# Mutating a nanobody against Ssu72

The target is the RNA polymerase II subunit A C-terminal domain phosphatase Ssu72 from Candida glabrata.

Target sequence: MDQKQALKFCTVCASNNNRSMESHRILQEAGYEVSSYGTGSAVRLPGLSFDKPNVYPFGTPYNDIYNDLLSQSAERYKANGLLQMLDRNRRLKKAPEKWQEGTKTFDFVFTCEERCFDAVCEDLMNRGGRLNKIVHVINIDIRDDNENAKIGGRAILELANMLNEKVSECEQNDTLFEDCILDILTKWQEAHPQLPCLYAPSYY

Starting nanobody, numbered sequentially along the chain: QLQLVESGGGLVQAGGSMRLSCAASGSIDSYLMGWHRQAPGKQRELVAAIQGGDLYYDDSVKGRFTISRDNTKNTVYLQMNSLKVEDTAVYYCARIQVTGDYEEYWGQGTQVTVSS

In silico complex, binder last:
């Protein structure tokens, strides 16, 4: 099986808790190099009262968030799935990370809703394109619940496999991958009509 | 991107009825949808909420108000019966995401005035 270390993937949602992390898990288990981020101003999770969320700065370890929720109510946070979500997250990395503060470069960035797509594209434009290195930003609308994060993550894996295979093919044939991406996205979209996608190339 | 637009408010006599509507520009299915109100000089308070088959009503409106929704029209309703002067307020619709991350979306509000 070919090594997947040539491509760097990234997944992005609002708080780096659910959609980006389930996709991160799935891509990582398939052997891809993947990072994940959130574009929001803070990490926001439901609280015991639906009008009083739990709010943490980005960088707060998932383990600390887990233990904070556990100390509030093990029963309630197990019942709504948050403890299980945070347990998955703390096994994958230390803390939720903010997109705008990251310094890594990626080949492909998957965002999970249009506002995340817009935030990533705006941030990349504001960086000025000094490296002249293309990054493909692909938004896939994924509803933020447990089941849809799994459905979206599996669909992202299919796309990542298609992208990885085409990049290798283009390198062997000495052709530009940029000329192929829209055909790949069209085929992928036909297979996943329930997951509308947006695409923009951007540059580091 | 998500917009919530309330309608149906206005002037009504005490003891009367009124139905508020909240049209969402996106899906409301499985989300926590709620009606809040803010009377002059008071803090905003939750009136009623619906998530799936679960309903919540504030004690002050139980038996008089009914929240409902139509997922195919992305619309939430508040049927208000036996209105009292103390029900006078601006009523706000909210969509609150409590699965995964926490998010709040609010409408602009609709005035309900109950005259004696």
């Amino acid at each position: 099986m070919d090594q997947k270390q040539a491509l760097k993937f990234c997944t992005v949602c609002a708080s780096n808790n659910n959609r980006s992390m389930e996709s991160h898990r799935i891509l990582q288990e398939a052997g891809y190099e993947v990072s994940s981020y959130g574009t929001g101003s803070a990490v926001r999770l439901p609280g015991l009262s639906f009008d009083k969320p739990n709010v943490y700065p980005f960088g707060t370890p998932y383990n600390d968030i887990y233990n904070d929720l556990l100390s509030q109510s093990a029963e309630r946070y197990k019942a709504n799935g948050l403890l299980q979500m945070l347990d998955r997250n703390r096994r994958l990395k230390k803390a939720p990370e903010k997109w705008q503060e990251g310094t890594k470069t990626f080949d492909f960035v998957f965002t999970c809703e249009e506002r995340c797509f817009d935030a990533v594209c705006e941030d990349l434009m504001n960086r000025g394109g000094r490296l002249n290195k293309i990054v493909h930003v692909i938004n896939i609308d994924i509803r933020d619940d447990n089941e849809n994060a799994k459905i979206g993550g599996r669909a992202i894996l299919e796309l990542a496999n298609m992208l990885n295979e085409k990049v290798s093919e283009c390198e062997q044939n000495d052709t530009l991958f940029e000329d192929c991406i829209l055909d790949i996205l069209t085929k992928w979209q036909e297979a996943h009509p329930q997951l509308p996608c947006l695409y923009a190339p951007s540059y580091y | 991107q998500l917009q919530l637009v309330e309608s149906g408010g206005g002037l009504v006599q005490a003891g009367g009825s009124m139905r508020l509507s909240c049209a969402a520009s996106g899906s409301i299915d499985s989300y926590l949808m709620g009606w809040h109100r803010q009377a002059p000089g008071k803090q905003r308070e939750l009136v009623a909420a619906i998530q799936g088959g679960d309903l919540y009503y504030d004690d002050s409106v139980k038996g008089r108000f009914t929240i409902s929704r139509d997922n195919t029209k992305n619309t939430v309703y508040l049927q208000m019966n036996s209105l009292k002067v103390e029900d006078t307020a601006v009523y706000y619709c909210a969509r609150i995401q409590v699965t995964g991350d926490y998010e709040e979306y609010w409408g602009q509000g609709t005035q309900v005035t109950v005259s004696s």

All structures and binding effects described here are computed predictions, not laboratory measurements.

## 1. Glu104Ile

The starting nanobody is the first template. Its Glu104, in the CDR3 loop, has no lasting contact with the target and is replaced by isoleucine. The mutation is predicted to boost binding greatly, and this mutant becomes the template.

Ile104 only grazes target Arg115, while binder Glu103 gains packing against target Ala14. So little direct contact hardly explains the gain; a nonpolar side chain here may instead help the loop hold a suitable shape.

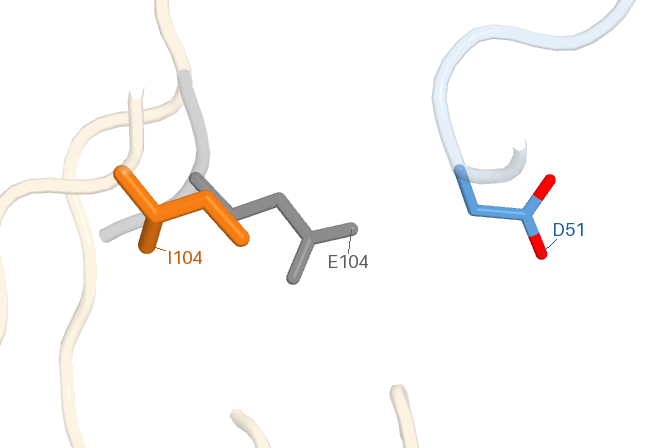
Glu104Ile is shown with target Asp51, with the old side chain in gray, the new one in orange and the target residue in blue. Throughout, dashed lines are the polar contacts of just the one model drawn; some don't hold up in repeat predictions, and the text doesn't count them.

## 2. Ser30Gly

Binder Ser30, in CDR1, hydrogen-bonds to target Arg143. With glycine in its place, predicted binding is essentially unchanged, and the template is kept.

Gly30 loses the bond and makes only faint contact with the arginine, while binder Ile96 settles against target Phe50. The serine's hydrogen bond appears dispensable.

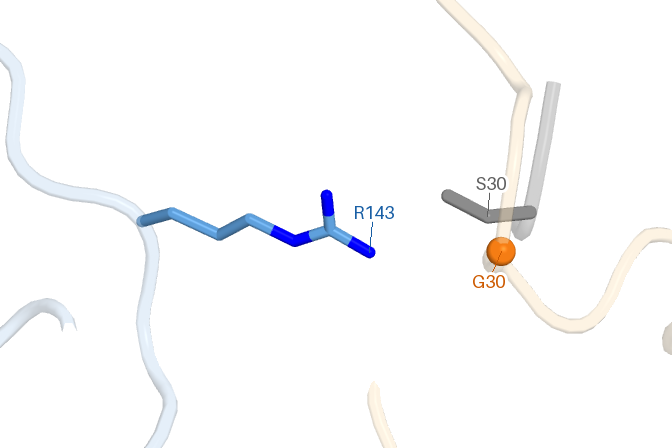
Ser30Gly is shown beside target Arg143.

## 3. Ile104Val

Binder Ile104, in marginal contact with target Arg115, is shortened to valine. The calculation rates the two about equally, so isoleucine stays.

Val104 brushes the same arginine. Both side chains are nonpolar and beta-branched, and that character probably matters more than exact size.

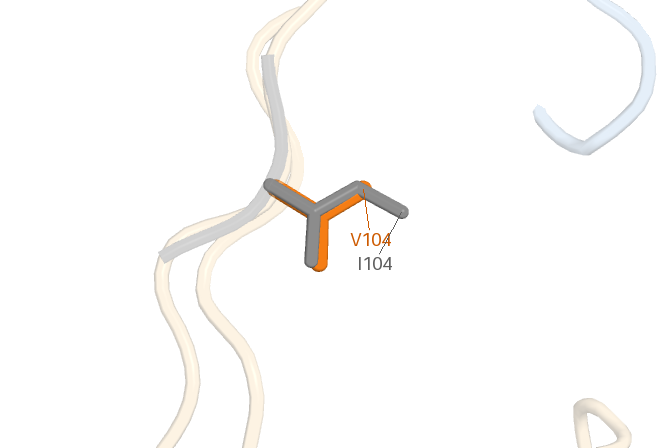
Ile104Val is shown with no target residue near enough to draw.

## 4. Tyr31Gln and Asp101Gln

Two binder residues become glutamine. Tyr31 in CDR1 rests against target Arg143. Asp101 in CDR3 hydrogen-bonds to target Ser15 and Asn17 and, through its backbone, to the similarly charged target Asp144. The mutant is strongly disfavored by the calculation and is set aside.

The nanobody shifts on the target. Gln31 scarcely reaches Arg143, and Gln101 trades the Ser15 and Asn17 bonds for bonds to target Arg19 and Arg115. Losing a carboxylate suited to this polar site may be costly, but the effects of the two mutations cannot be separated.

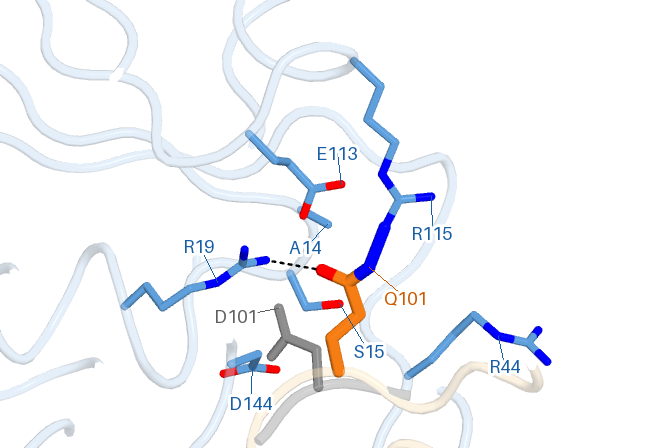
Asp101Gln is shown among target Ala14, Ser15, Arg19, Arg115 and Asp144.

## 5. Tyr31Glu and Ile96Thr

Binder Tyr31, lying against target Arg143, now becomes glutamate, and CDR3 residue Ile96, at the edge of target Phe50, becomes threonine. This mutant is expected to be a weaker binder, and the template stands.

Glu31 forms a salt bridge with Arg143, and Thr96 stays marginal. However, binder Ser30 loses its bond to Arg143, and the positive binder Arg95 now lies near that arginine. These changes may outweigh the new salt bridge, though neither mutation can be blamed alone.

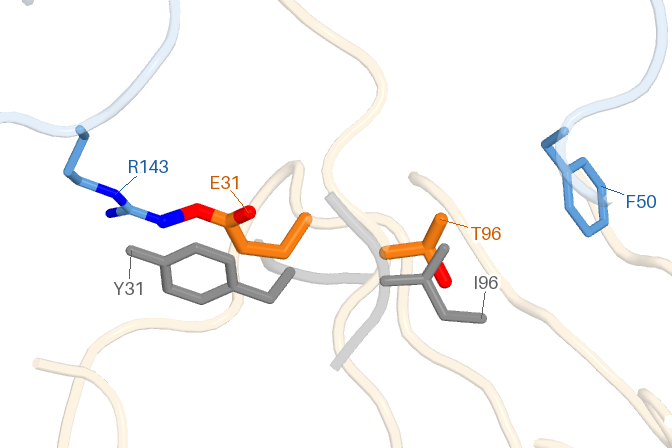
Tyr31Glu and Ile96Thr are shown with target Phe50 and Arg143.

## 6. Thr99Gly

In the binder's CDR3, Thr99 hydrogen-bonds to the backbone of target Asp144 and leans on target Asp145. Replacing it with glycine is predicted to diminish binding, so threonine is retained.

Gly99 makes only glancing contact with target Pro46, Leu82 and Asp144. Neighboring binder residues form new bonds to Asp144, but these apparently do not make up for the threonine's contacts. Glycine may also loosen the loop.

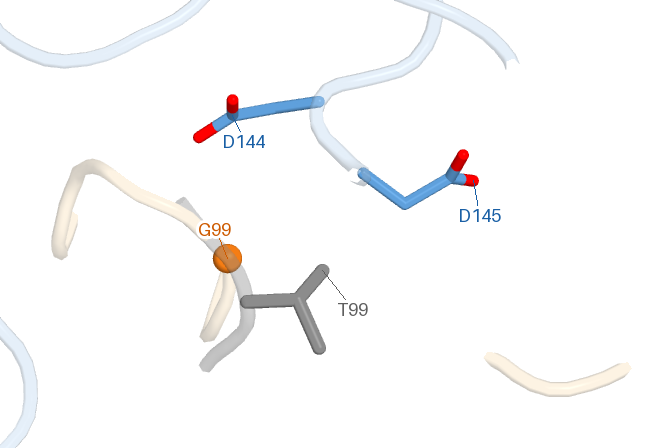
Thr99Gly is shown with target Asp144 and Asp145.

## 7. Val98Glu

Binder Val98 in CDR3, lightly touching target Pro46 and Phe50, is changed to glutamate. The mutant underperforms in silico and is dropped.

Glu98 lies against Phe50, while binder Thr99 and Glu103 lose their packing with target Asp145 and Ala14, respectively. A carboxylate probably pays a price for shedding water beside this nonpolar patch.

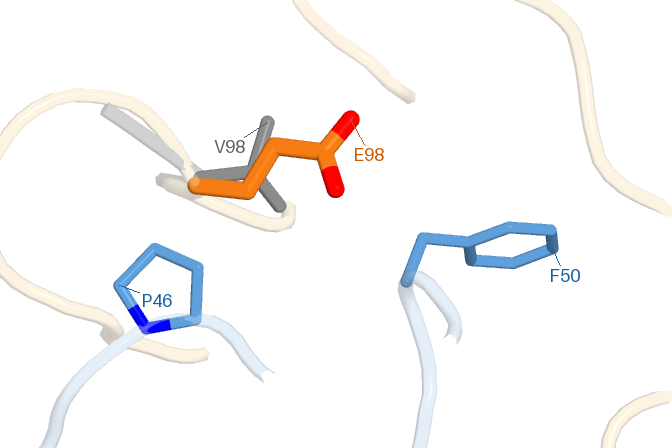
Val98Glu is shown with target Pro46 and Phe50.

## 8. Thr99Asn

Asparagine replaces binder Thr99, which bonds to the target's Asp144 backbone and contacts Asp145. By the model, this mutant is less likely to bind, and the template is unchanged.

Asn99 keeps the Asp145 contact but lacks the hydrogen bond. Glycine loses that bond too, which suggests that the placement of the threonine hydroxyl matters.

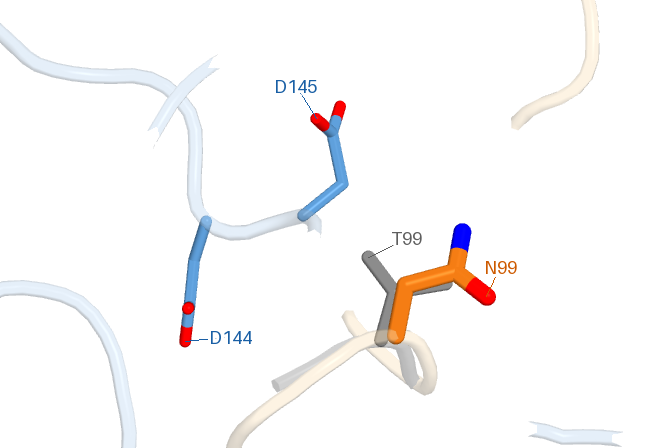
Thr99Asn is shown with target Asp144 and Asp145.

## 9. Gly100Pro and Glu103Gln

Binder Gly100, which skims target Asn18, Leu45, Pro46, Leu82 and Asp144, becomes proline. Further along CDR3, Glu103, which contacts target Ala14 and forms a salt bridge with target Arg115, becomes glutamine. The pair is slightly favored by the calculation, and both enter the template.

Pro100 nestles against target Asn18, Leu82, Met85 and Asp144, and its backbone bonds to target Asn17. Gln103 keeps the Ala14 contact and hydrogen-bonds to target Glu113 and Arg115. Binder Ser30 and Tyr31, meanwhile, lose their hold on target Arg143. Proline plausibly fills space and stiffens the loop, and a neutral amide suits neighbors of both charges, but the share of each is unknown.

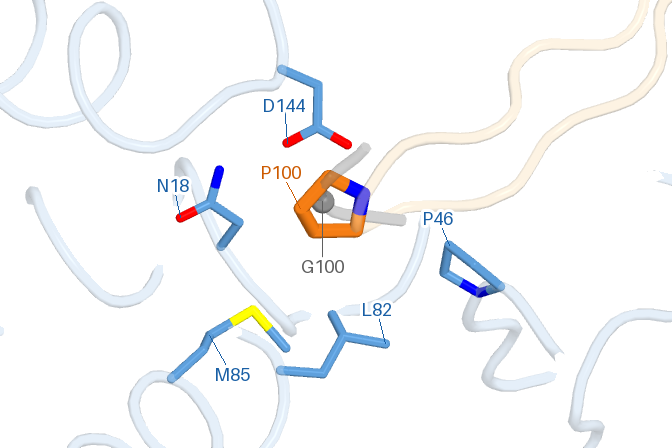
Gly100Pro is shown among target Asn18, Pro46, Leu82, Met85 and Asp144.

## 10. Tyr105Trp

Binder Tyr105, at the end of CDR3, hydrogen-bonds to target Glu113 and lies against target Arg115. The tryptophan mutant is disfavored by the calculation and is not carried forward.

Trp105 preserves the arginine contact but not the hydrogen bond, and some packing with target Pro46, Phe50 and Asp51 disappears elsewhere. The missing hydroxyl and the bulkier ring are both possible causes.

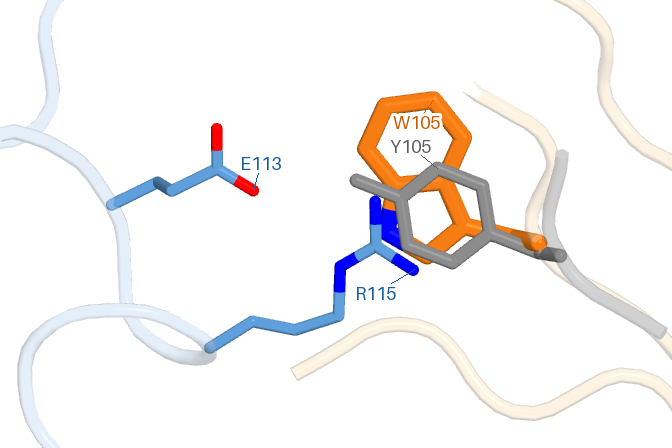
Tyr105Trp is shown with target Glu113 and Arg115.

## 11. Gln97Asp

Binder Gln97 in CDR3, now only just reaching target Asp144, is replaced by aspartate. The mutant outperforms the template in silico and takes its place.

Asp97 has no persistent target contact, and the other contacts are unchanged, so they do not explain the result. An effect on loop shape or longer-range electrostatics is possible.

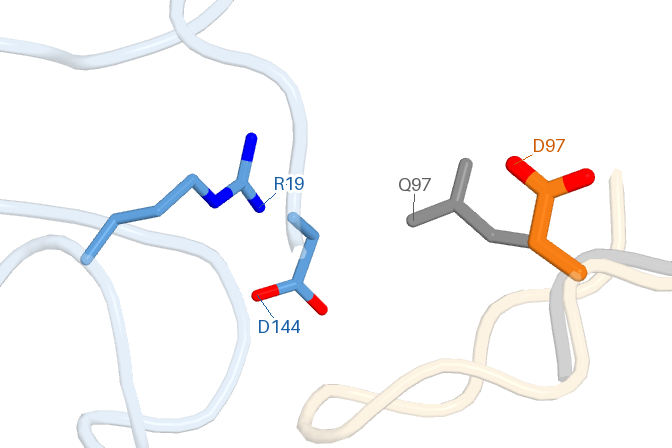
Gln97Asp is shown with target Arg19 and Asp144.

## 12. Leu32Ile and Asp101Glu

Binder Leu32 in CDR1, packed against target Phe50, becomes isoleucine, and binder Asp101 becomes glutamate. In this template the aspartate hydrogen-bonds to target Ala14, Asn17 and Asp144 and forms a salt bridge with target Arg19. The mutant is far less likely to bind, by the model, and is discarded.

No reliable bound arrangement emerges, so new contacts cannot be assigned. Both mutations are chemically conservative, and this mutant alone cannot show which is responsible.

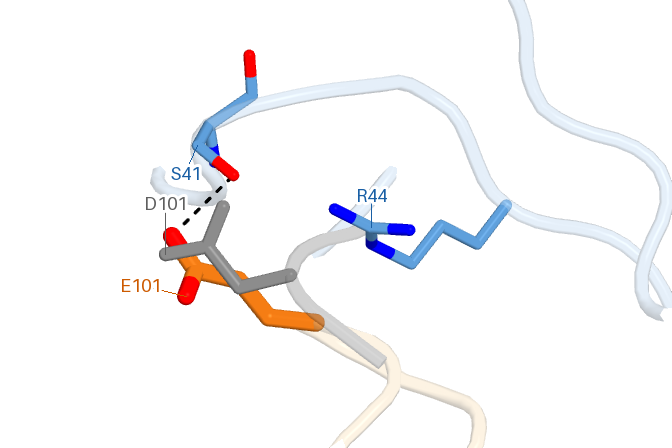
Asp101Glu is shown with target Ser41 and Arg44, with the template laid onto the mutant's pose.

## 13. Ile104Lys

Lysine replaces binder Ile104, whose backbone now hydrogen-bonds to target Arg115. The mutation is predicted to diminish binding sharply, so isoleucine remains.

The model cannot place this nanobody with confidence. Repulsion from Arg115 may contribute, but glutamate also fares poorly here, whereas valine matches isoleucine. A preference for a nonpolar side chain over either charge fits all four residues.

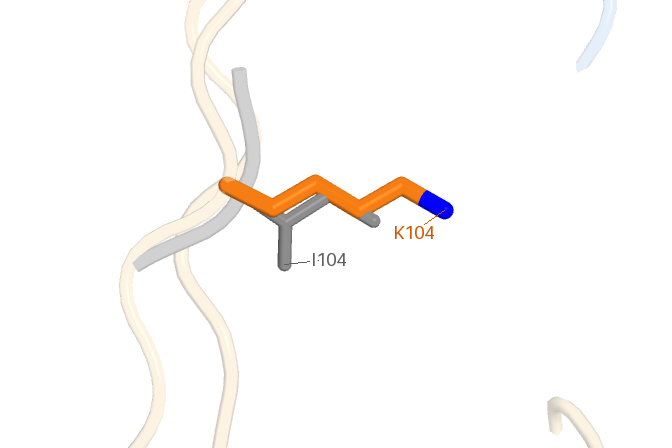
Ile104Lys is shown with the template laid onto the mutant's pose and no target residue near enough to draw.

## 14. Leu32Ile and Asp54Ser

Binder Leu32, against target Phe50, again becomes isoleucine, while Asp54 in CDR2, which has no stable target contact, becomes serine. The mutant performs about as well as the template in silico, and neither mutation is adopted.

Ile32 keeps the Phe50 contact, joined by binder Ile96 and Tyr102, and Ser54 finds no lasting partner on the target. In this combination, at least, isoleucine seems to be accommodated.

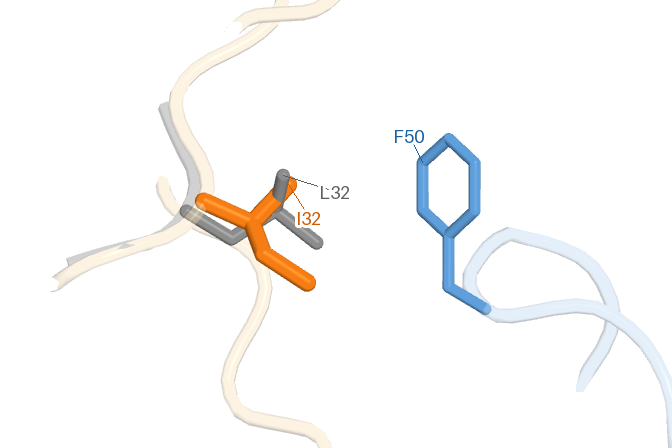
Leu32Ile is shown beside target Phe50.

## 15. Tyr56Phe

Binder Tyr56 in CDR2 also rests on target Phe50. Removing its hydroxyl to give phenylalanine leaves expected binding about level, and the template keeps tyrosine.

Phe56 maintains the contact, suggesting that the aromatic ring is sufficient.

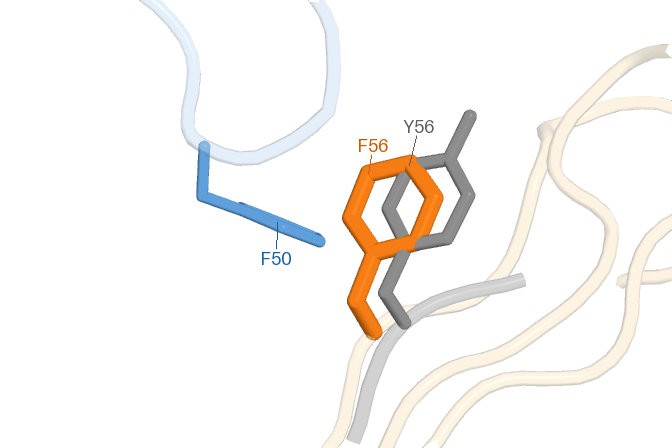
Tyr56Phe is shown beside target Phe50.

## 16. Asp101Glu

Binder Asp101, paired with target Arg19 and bonded to target Ala14, Asn17 and Asp144, is lengthened to glutamate on its own. The mutant is expected to be a slightly weaker binder, so aspartate stays.

Glu101 retains the salt bridge and bonds to the target backbone at Ala14, Ser15, Asn18 and Arg19. The Asn17 bonds vanish, however, and binder Gln1, Gln103 and Ile104 lose contacts. The charge seems to suit the site, while the extra length may nudge the rest of the nanobody.

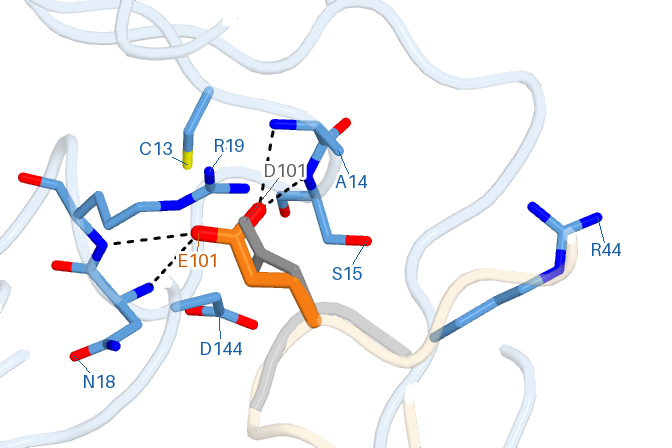
Asp101Glu is shown among target Cys13, Ala14, Ser15, Asn18, Arg19 and Asp144.

## 17. Leu32Ile

Binder Leu32, in contact with target Phe50, is changed to isoleucine with no accompanying mutation. The mutant underperforms by a wide margin in silico, and leucine is kept.

The model finds no dependable binding geometry. This points to Leu32Ile as the main liability in mutant 12, yet the same mutation is tolerated alongside Asp54Ser. The contacts do not explain the difference, so isoleucine is best regarded as risky here, with an effect that may depend on context or reflect uncertainty in the prediction.

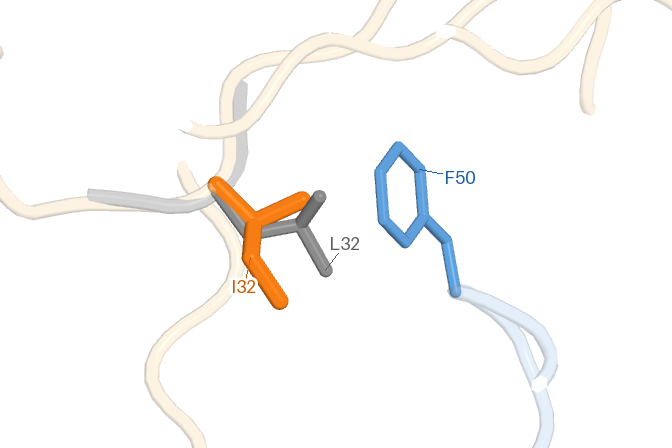
Leu32Ile is shown with target Phe50, with the template laid onto the mutant's pose.

## The resulting design

The best design is mutant 11, which carries Gln97Asp, Gly100Pro, Glu103Gln and Glu104Ile. It is expected to be a much stronger binder than the starting nanobody, and its interface is modelled with confidence.

Final sequence: QLQLVESGGGLVQAGGSMRLSCAASGSIDSYLMGWHRQAPGKQRELVAAIQGGDLYYDDSVKGRFTISRDNTKNTVYLQMNSLKVEDTAVYYCARIDVTPDYQIYWGQGTQVTVSS

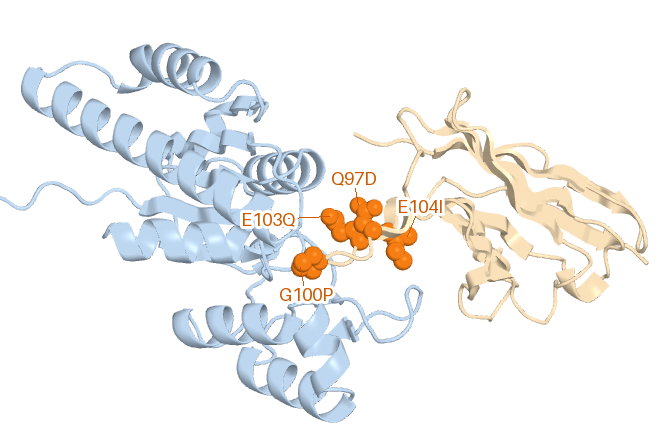
The whole complex is shown with the target in pale blue, the binder in pale orange and the side chains that differ from the start as orange spheres.

## What the predictions favor against Ssu72

The predictions favor an interface carried mainly by CDR3. At its center, binder position 101 suits a carboxylate, with aspartate slightly ahead of glutamate, facing target Arg19 and the loop from Ala14 to Asn17. Beside it, binder Thr99 supplies a hydrogen bond to target Asp144, and Tyr102, which is never varied, covers target Arg44, Leu45, Pro46 and Pro53. Binder Pro100 and Gln103 are modestly favored as a pair, and Tyr105 engages target Glu113 and Arg115. Side chains with little direct contact also count: the model prefers aspartate at binder position 97 and isoleucine or valine at 104.

A second, nonpolar patch surrounds target Phe50 with binder Leu32, Leu46, Ala49, Tyr56 and Val98. Leucine is the safer choice at binder position 32, whereas either tyrosine or phenylalanine serves at 56. The CDR1 contacts with target Arg143 appear less important, since the best design does without them.

On the binder, the predictions argue against either charge at 104, glutamate at 98, glycine or asparagine at 99, and tryptophan at 105. They also disfavor Tyr31Gln with Asp101Gln and Tyr31Glu with Ile96Thr, although these are judged only as pairs.